# Side-chain changes in a nanobody designed against a GIY-YIG nuclease family protein

The target was a GIY-YIG nuclease family protein from a Bacteroidia bacterium.

Target sequence: MGWLYILYSKKADRFYIGSTAYPVEQRLRKHLTNHRGYTSRFKDWVIAYKELYGTYNEARKREMELKRSKDR

Starting nanobody, numbered sequentially along the chain: EVQLVESGGGLVQAGGFLRLSCELRGSTFSNSIMAWFRQAPGKEREFVAGMTLSGNNVEFVKGRFTISRDNAKSTVYLQMSSLKPEDTAIYFCARAVRSSSSDSTFPPDYWGRGTQVTVSS

A model of the two together, with the target as the first chain:
Amino acid sequence: MGWLYILYSKKADRFYIGSTAYPVEQRLRKHLTNHRGYTSRFKDWVIAYKELYGTYNEARKREMELKRSKDR
Amino acid sequence: EVQLVESGGGLVQAGGFLRLSCELRGSTFSNSIMAWFRQAPGKEREFVAGMTLSGNNVEFVKGRFTISRDNAKSTVYLQMSSLKPEDTAIYFCARAVRSSSSDSTFPPDYWGRGTQVTVSS
């Protein structure tokens, strides 16, 4: 089981897309406390969207598709 | 050129319902984020709801609001229920795509002109 998720930060004025095998709320706490990476620069990230997939690999594949910017 | 055209705003009594529409014109409906924001008089613009644009047509519930898409019409919807006077604002549709300058982030790159929602008591 896996999740595709979107976070939004008003301070950053940006969305963030990720995937996780764990509850998205648990993953959000890691983003807020991790002192490395872009998301740790702001504390106002909120869950904007989440979508359940049968496996983590399916959710990650979807994340990768959205991040490629390749579209026809 | 890319255009986002909002519609469906208006005046409604508290407790009422409205459905806002945002049509993407001048571009293919692609793997990106579509989002609704709102700005009340004297306040900063705030995020309301968002979703990805591709895949099956689905709904996502966020509080009293539901965001959905119709891929065949290149349109996203915001279904607003149990409206309150504090929901009064101009509602904007935005598209966000991945920035080449940011790892895993998607800044808004196109905005609609907005549609007014007014909720009277």

All structures and binding outcomes described here were computed by a model, and none was measured.

Design 1. With asparagine in place of Thr52 in CDR2, the binder was predicted to bind far more weakly than its parent, the best design so far. Both side chains lay against Leu66 on a target helix, but the binder's Phe60 lost contact with target Tyr49. The more polar amide may have suited this hydrophobic spot less well than threonine, with its methyl group.

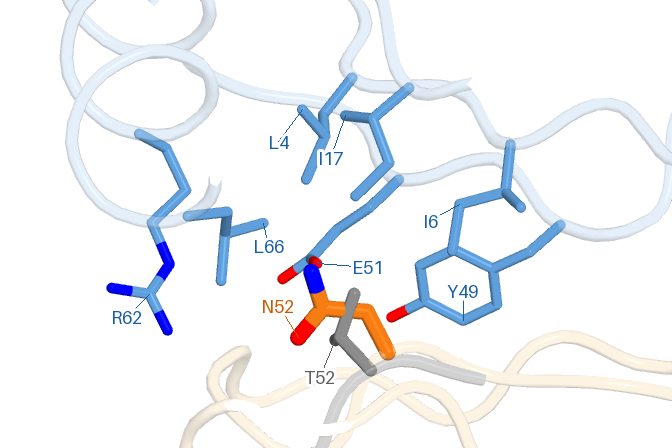
Asparagine in place of Thr52 near target Tyr49, Arg62 and Leu66, with the old side chain gray, the new one orange and target residues blue. Only one of the repeated predictions is pictured each time, with dashes for its possible hydrogen bonds; some don't hold up in repeat predictions, and the text doesn't count them.

Design 2. Phenylalanine in place of Thr105 and tyrosine in place of Phe106, both in CDR3, sharply decreased predicted affinity. No reliable pose emerged. In the parent, Thr105 had touched target Arg14 and Tyr38, while Phe106 had made a backbone hydrogen bond with target Phe15 and nestled among Phe15, Ile17, Leu66 and Lys67. Added bulk may have crowded this segment, but the two changes could not be separated.

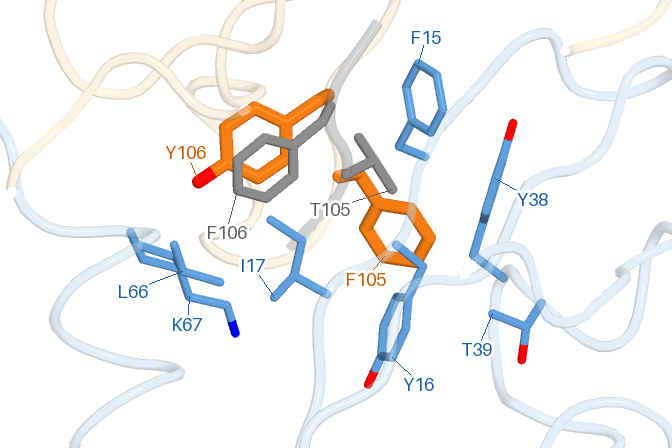
Phenylalanine in place of Thr105 and tyrosine in place of Phe106, with target Phe15, Ile17, Tyr38 and Leu66.

Design 3. With glutamine in place of Ser54 in CDR2 and serine in place of Phe106, predicted affinity was much lower. The binder could not be placed with confidence. Ser54 had hydrogen-bonded to target Arg62, and Phe106 had covered a largely hydrophobic patch. A small polar serine would leave that patch bare, although either change could have been responsible.

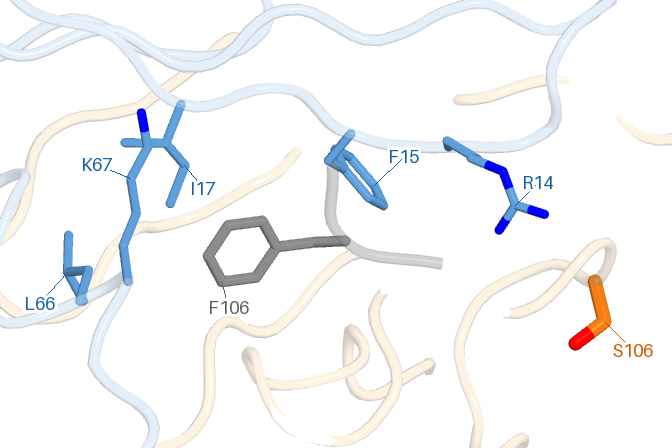
Serine in place of Phe106, laid onto the parent's pose, with target Phe15, Ile17, Leu66 and Lys67.

Design 4. With arginine in place of Thr52, the complex was predicted to form far less readily. The model settled on no dependable pose. A long, charged side chain was probably hard to accommodate where threonine had rested on target Leu66, close to the like charge of target Arg62.

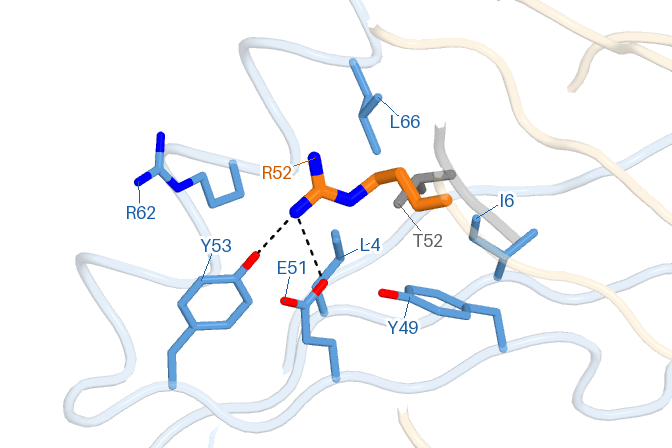
Arginine in place of Thr52, with target Tyr49, Glu51, Arg62 and Leu66.

Design 5. Glutamate in place of Pro107 in CDR3 gave a gain in predicted binding. Proline had simply leaned against Arg14 on a target strand; glutamate kept that contact and added a salt bridge. The binder's Thr52 also reached target Tyr49, while Thr105 lost its packing on Arg14 and Phe106 its packing on Phe15 and Lys67. The new charge pair apparently outweighed these losses, and this design became the parent.

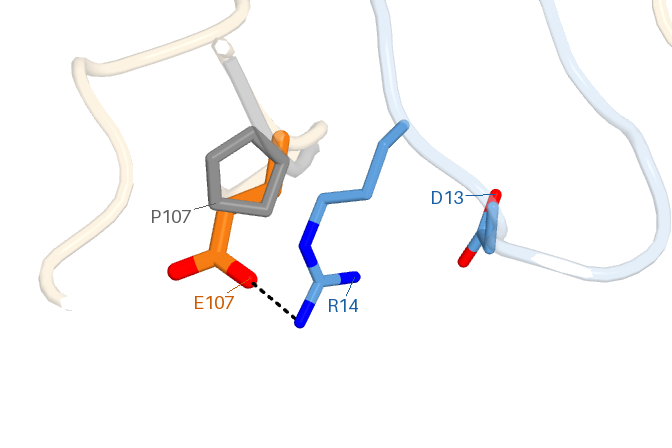
Glutamate in place of Pro107, with target Asp13 and Arg14.

Design 6. The variant with tyrosine in place of both Ser27 in CDR1 and Ser104 in CDR3 ranked far below the parent for predicted binding. Its pose was unresolved. Ser27 had made no lasting target contact, whereas Ser104 had touched target Tyr16, paired backbone to backbone with Ile17 and hydrogen-bonded to Lys67. A ring at that closely engaged position was the likelier problem, though it was not tested alone.

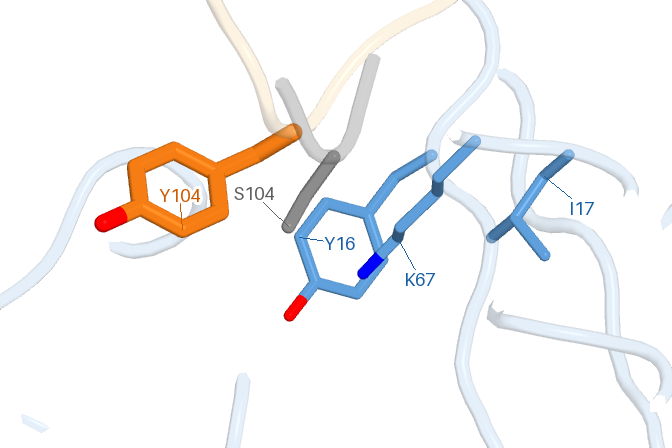
Tyrosine in place of Ser104, with target Tyr16, Ile17 and Lys67.

Design 7. With tryptophan in place of Ser104 and aspartate in place of Glu107, the binder was expected to bind far more weakly. No credible docking was found. The indole may have been too large beside target Tyr16 and Lys67, and the shorter acid may have reached target Arg14 less easily. Their separate effects were unknown.

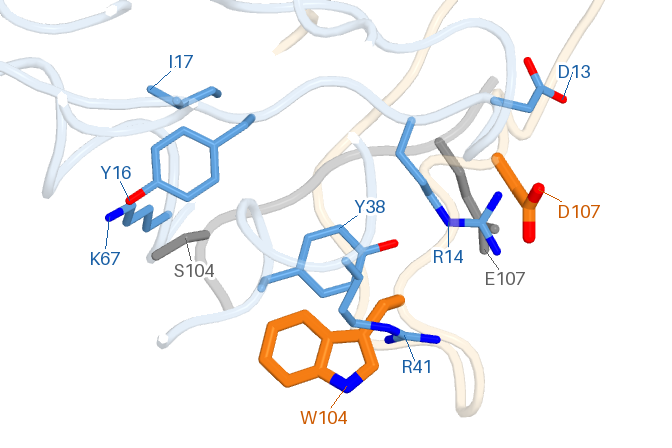
Tryptophan in place of Ser104 and aspartate in place of Glu107, laid onto the parent's pose, with target Arg14, Tyr16 and Lys67.

Design 8. Asparagine in place of Arg95 and tryptophan in place of Arg98, both in CDR3, greatly decreased computed affinity. The binder's position was again uncertain. Arg95 had formed a salt bridge with target Asp71, and Arg98 a hydrogen bond to the backbone of target Lys67. Losing these polar links or adding a bulky ring could have explained the result.

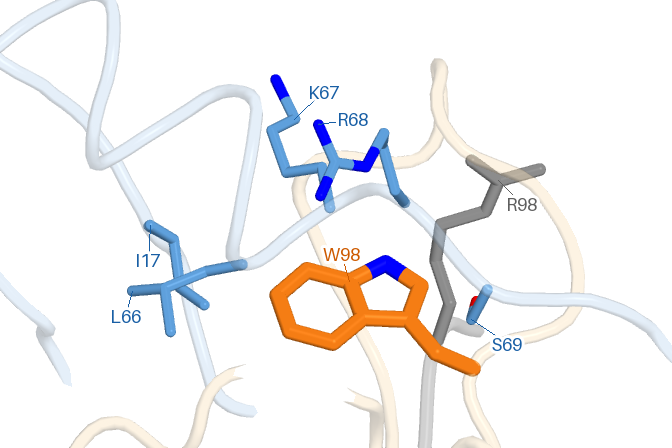
Tryptophan in place of Arg98, with target Leu66, Lys67, Arg68 and Ser69.

Design 9. With leucine in place of Thr105, predicted affinity was about the same. Threonine had touched target Tyr38, and leucine reached Tyr16 as well. An aliphatic side chain seemed compatible with these two rings, but the extra contact brought no clear benefit, and the parent was retained.

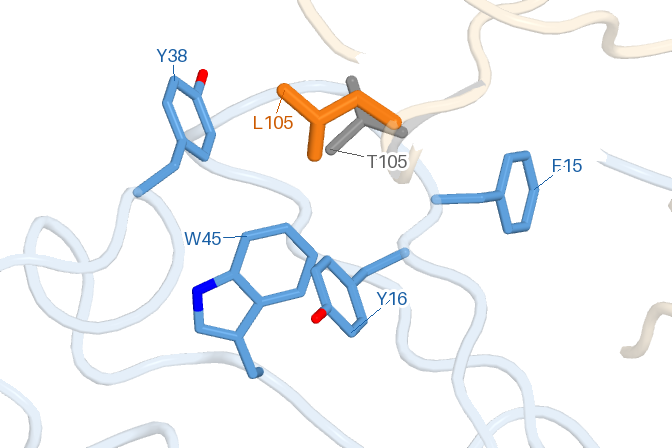
Leucine in place of Thr105, with target Tyr16 and Tyr38.

Design 10. With leucine in place of Thr105 and tyrosine in place of Phe106, the modelled complex formed about as readily as the parent's. Leu105 again met target Tyr16 and Tyr38. Tyr106 kept the backbone bond to target Phe15 and the contact with Ile17, but not that with Leu66. Tyrosine thus appeared tolerable, which cast suspicion on Phe105 in design 2, although that design had a different parent. Neither change was adopted.

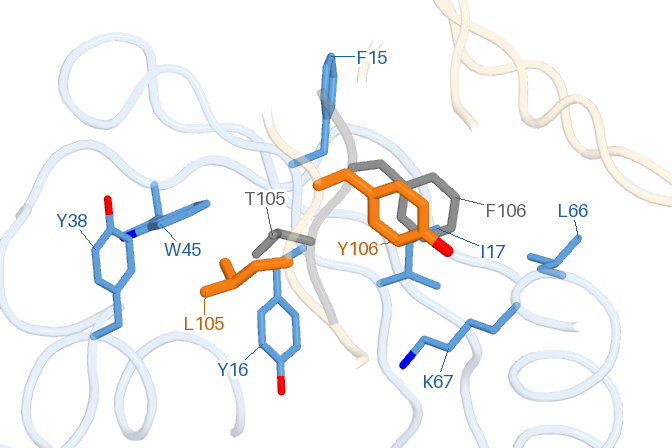
Leucine in place of Thr105 and tyrosine in place of Phe106, with target Phe15, Tyr16, Ile17 and Tyr38.

Design 11. Threonine in place of Ser32 in CDR1 and histidine in place of Ser104 gave a large loss in predicted binding. Ser32 had only grazed target Leu66, and threonine held no consistent contact. His104 preserved the serine's interactions with target Tyr16, Ile17 and Lys67 and added packing against Lys67. The contacts therefore did not explain the loss.

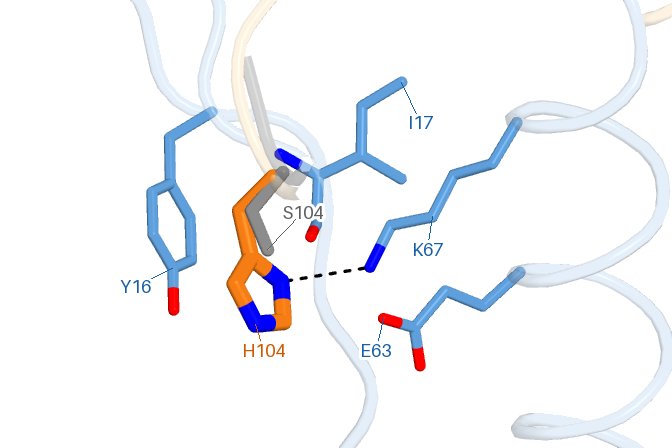
Histidine in place of Ser104, with target Tyr16, Ile17, Glu63 and Lys67.

Design 12. The variant with lysine in place of Arg95 and proline in place of Ser104 ranked far lower for predicted binding. It yielded no trustworthy pose. Lysine kept the charge that had paired with target Asp71, but proline lacks both serine's hydroxyl and a backbone NH. It may have disrupted the bonds to target Lys67 and Ile17, though a contribution from Lys95 could not be excluded.

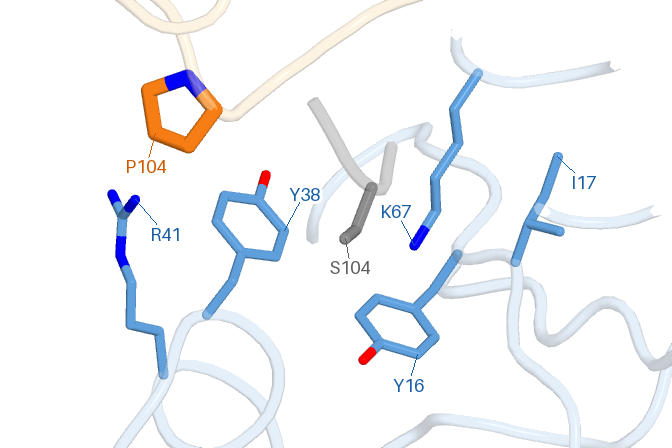
Proline in place of Ser104, laid onto the parent's pose, with target Tyr16, Ile17 and Lys67.

Design 13. With glycine in place of Ser102 in CDR3, the binder was predicted to bind much more weakly. Neither residue made a persistent target contact, yet the pose shifted and the binder's Thr52 parted from target Tyr49. The effect was presumably indirect, perhaps because glycine loosened the loop just ahead of its binding segment.

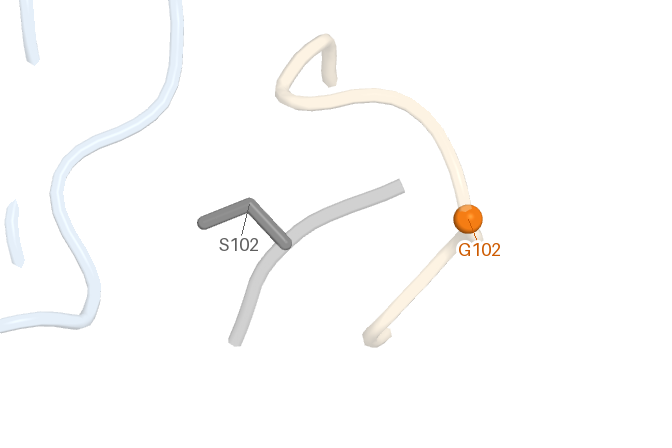
Glycine in place of Ser102, with the old binder laid onto the new pose and no target residue close enough to be drawn.

Design 14. Arginine in place of Ser104 steeply decreased predicted affinity. It kept the contacts with target Tyr16 and Ile17 and gained a salt bridge to Glu63, but the hydrogen bond to Lys67 gave way to a close approach of like charges. The binder shifted: its Asn31 reached target Lys70 and Asp71 and its Val58 reached Arg62, while Ile33 left Ile6 and Ile17 and Glu44 lost its salt bridge to Lys10. Repulsion may have contributed, but the poor showing of every variant at position 104 suggested a broader preference for serine's small size and hydroxyl.

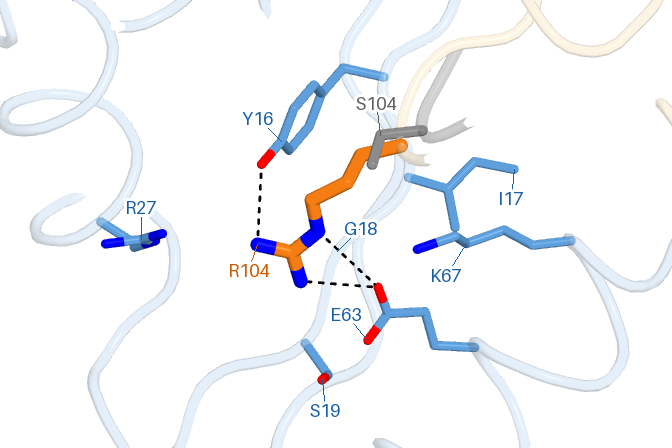
Arginine in place of Ser104, with target Tyr16, Ile17, Glu63 and Lys67.

Design 15. With leucine in place of Thr105 and phenylalanine in place of Pro108 in CDR3, predicted affinity was higher. Proline had scarcely reached target Asp13. Phenylalanine lay against Tyr8, Asp13, Arg14 and Phe15 and formed a backbone hydrogen bond with Asp13, while Leu105 spanned Tyr16 and Tyr38. The pose shifted, bringing framework Arg45 against target Tyr8 and near the like charge of Lys10, and framework Phe47 against Tyr49. The binder's Ile33 lost target Ile6 and Ile17, and Glu44 its salt bridge to Lys10. Since Leu105 alone had been neutral, the gain probably came from Phe108, whose ring and freed backbone NH suited this strand. Both changes were carried into the new parent.

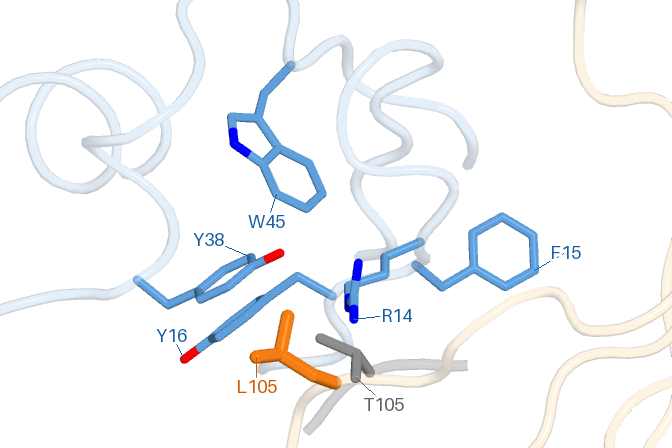
Leucine in place of Thr105, with target Arg14, Phe15, Tyr16 and Tyr38.

Design 16. With tyrosine in place of Ile33 in CDR1 and glutamine in place of Asp103 in CDR3, the complex was predicted to form less readily. Ile33 had only brushed target Phe15, Ile17 and Leu66, whereas tyrosine pressed on Phe15 and Leu66 and hydrogen-bonded to the Leu66 backbone. Position 103 remained in marginal contact with target Lys67. The added contacts did not account for the decline; removing a negative charge near that lysine was one possible cause.

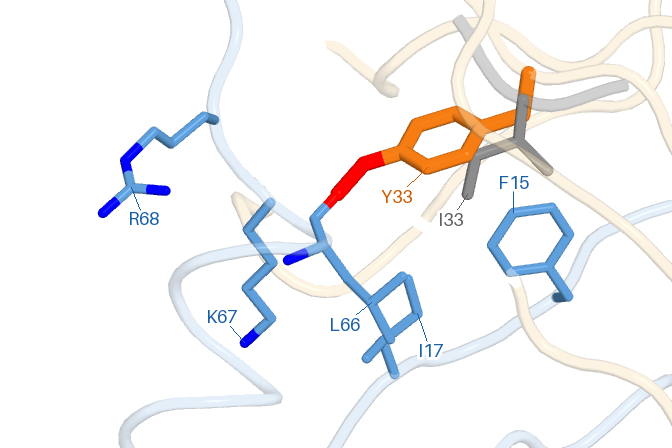
Tyrosine in place of Ile33, with target Phe15, Ile17, Leu66 and Lys67.

Design 17. Isoleucine in place of Val58 in CDR2 was roughly neutral for predicted binding. Both branched side chains rested on Arg62, Glu65 and Leu66 of the target helix. The extra carbon found no new partner, and the parent was kept.

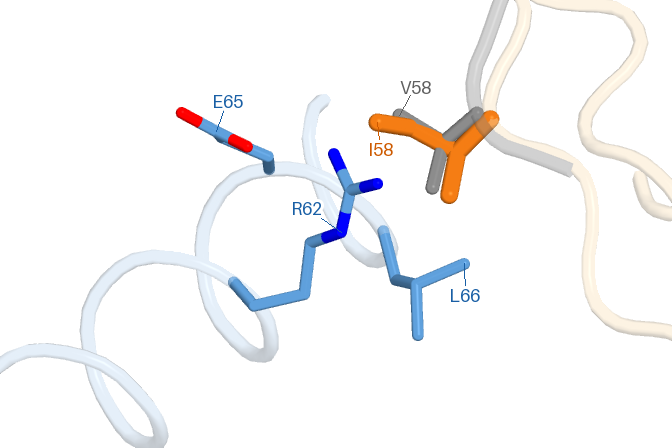
Isoleucine in place of Val58, with target Arg62, Glu65 and Leu66.

Design 18. The variant with serine in place of Arg98 and tyrosine in place of Phe106 ranked about level with the parent for predicted binding. Serine gave up the hydrogen bond to the target Lys67 backbone, while the binder's Asn56 gained one to the Glu65 backbone. Tyr106 reproduced phenylalanine's contacts with target Phe15, Ile17 and Lys67. The Arg98 bond thus seemed dispensable or compensated, and neither change was retained.

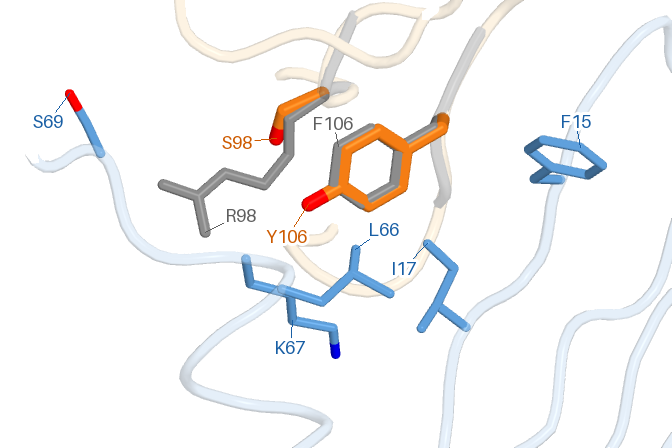
Serine in place of Arg98 and tyrosine in place of Phe106, with target Phe15, Ile17, Leu66 and Lys67.

Design 15, carrying Leu105, Glu107 and Phe108, was the best overall. Its predicted binding was far better than that of the starting nanobody, and its interface was modelled with confidence.

Final sequence: EVQLVESGGGLVQAGGFLRLSCELRGSTFSNSIMAWFRQAPGKEREFVAGMTLSGNNVEFVKGRFTISRDNAKSTVYLQMSSLKPEDTAIYFCARAVRSSSSDSLFEFDYWGRGTQVTVSS

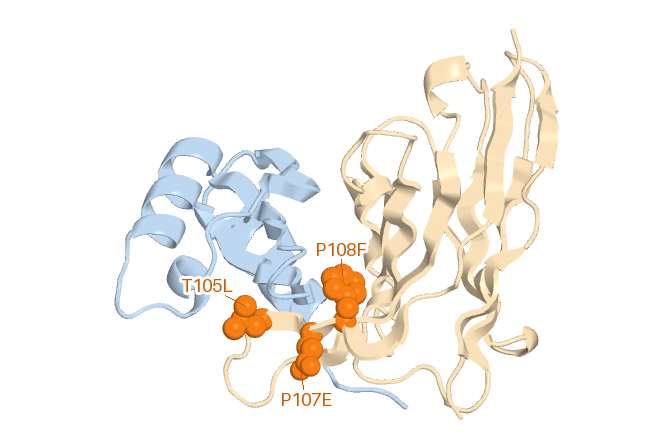
The final complex, with the target pale blue, the binder pale orange and side chains that differ from the start as orange spheres.

Overall, the predictions favored a CDR3 running along the target strand from Asp13 to Ile17, held by backbone hydrogen bonds from binder positions 104, 106 and 108. The preferred side chains were serine at 104 beside target Lys67, threonine or leucine at 105 by Tyr38, phenylalanine or tyrosine at 106 over Ile17, glutamate at 107 opposite Arg14, and phenylalanine at 108 against Tyr8 and Phe15. Around this segment, framework Phe37, Phe47 and Phe60 covered the target's hydrophobic strand surface, while Thr52 and valine or isoleucine at 58 met target Leu66.

The predictions argued against asparagine or arginine at binder position 52, glycine at 102, and large residues or proline at 104. Phenylalanine at 105, serine at 106 and replacements of Arg95 were also suspect, though seen only alongside other changes. Extra contacts alone were a poor guide: both predicted gains came in designs that replaced a CDR3 proline with a residue matched to the neighboring target strand.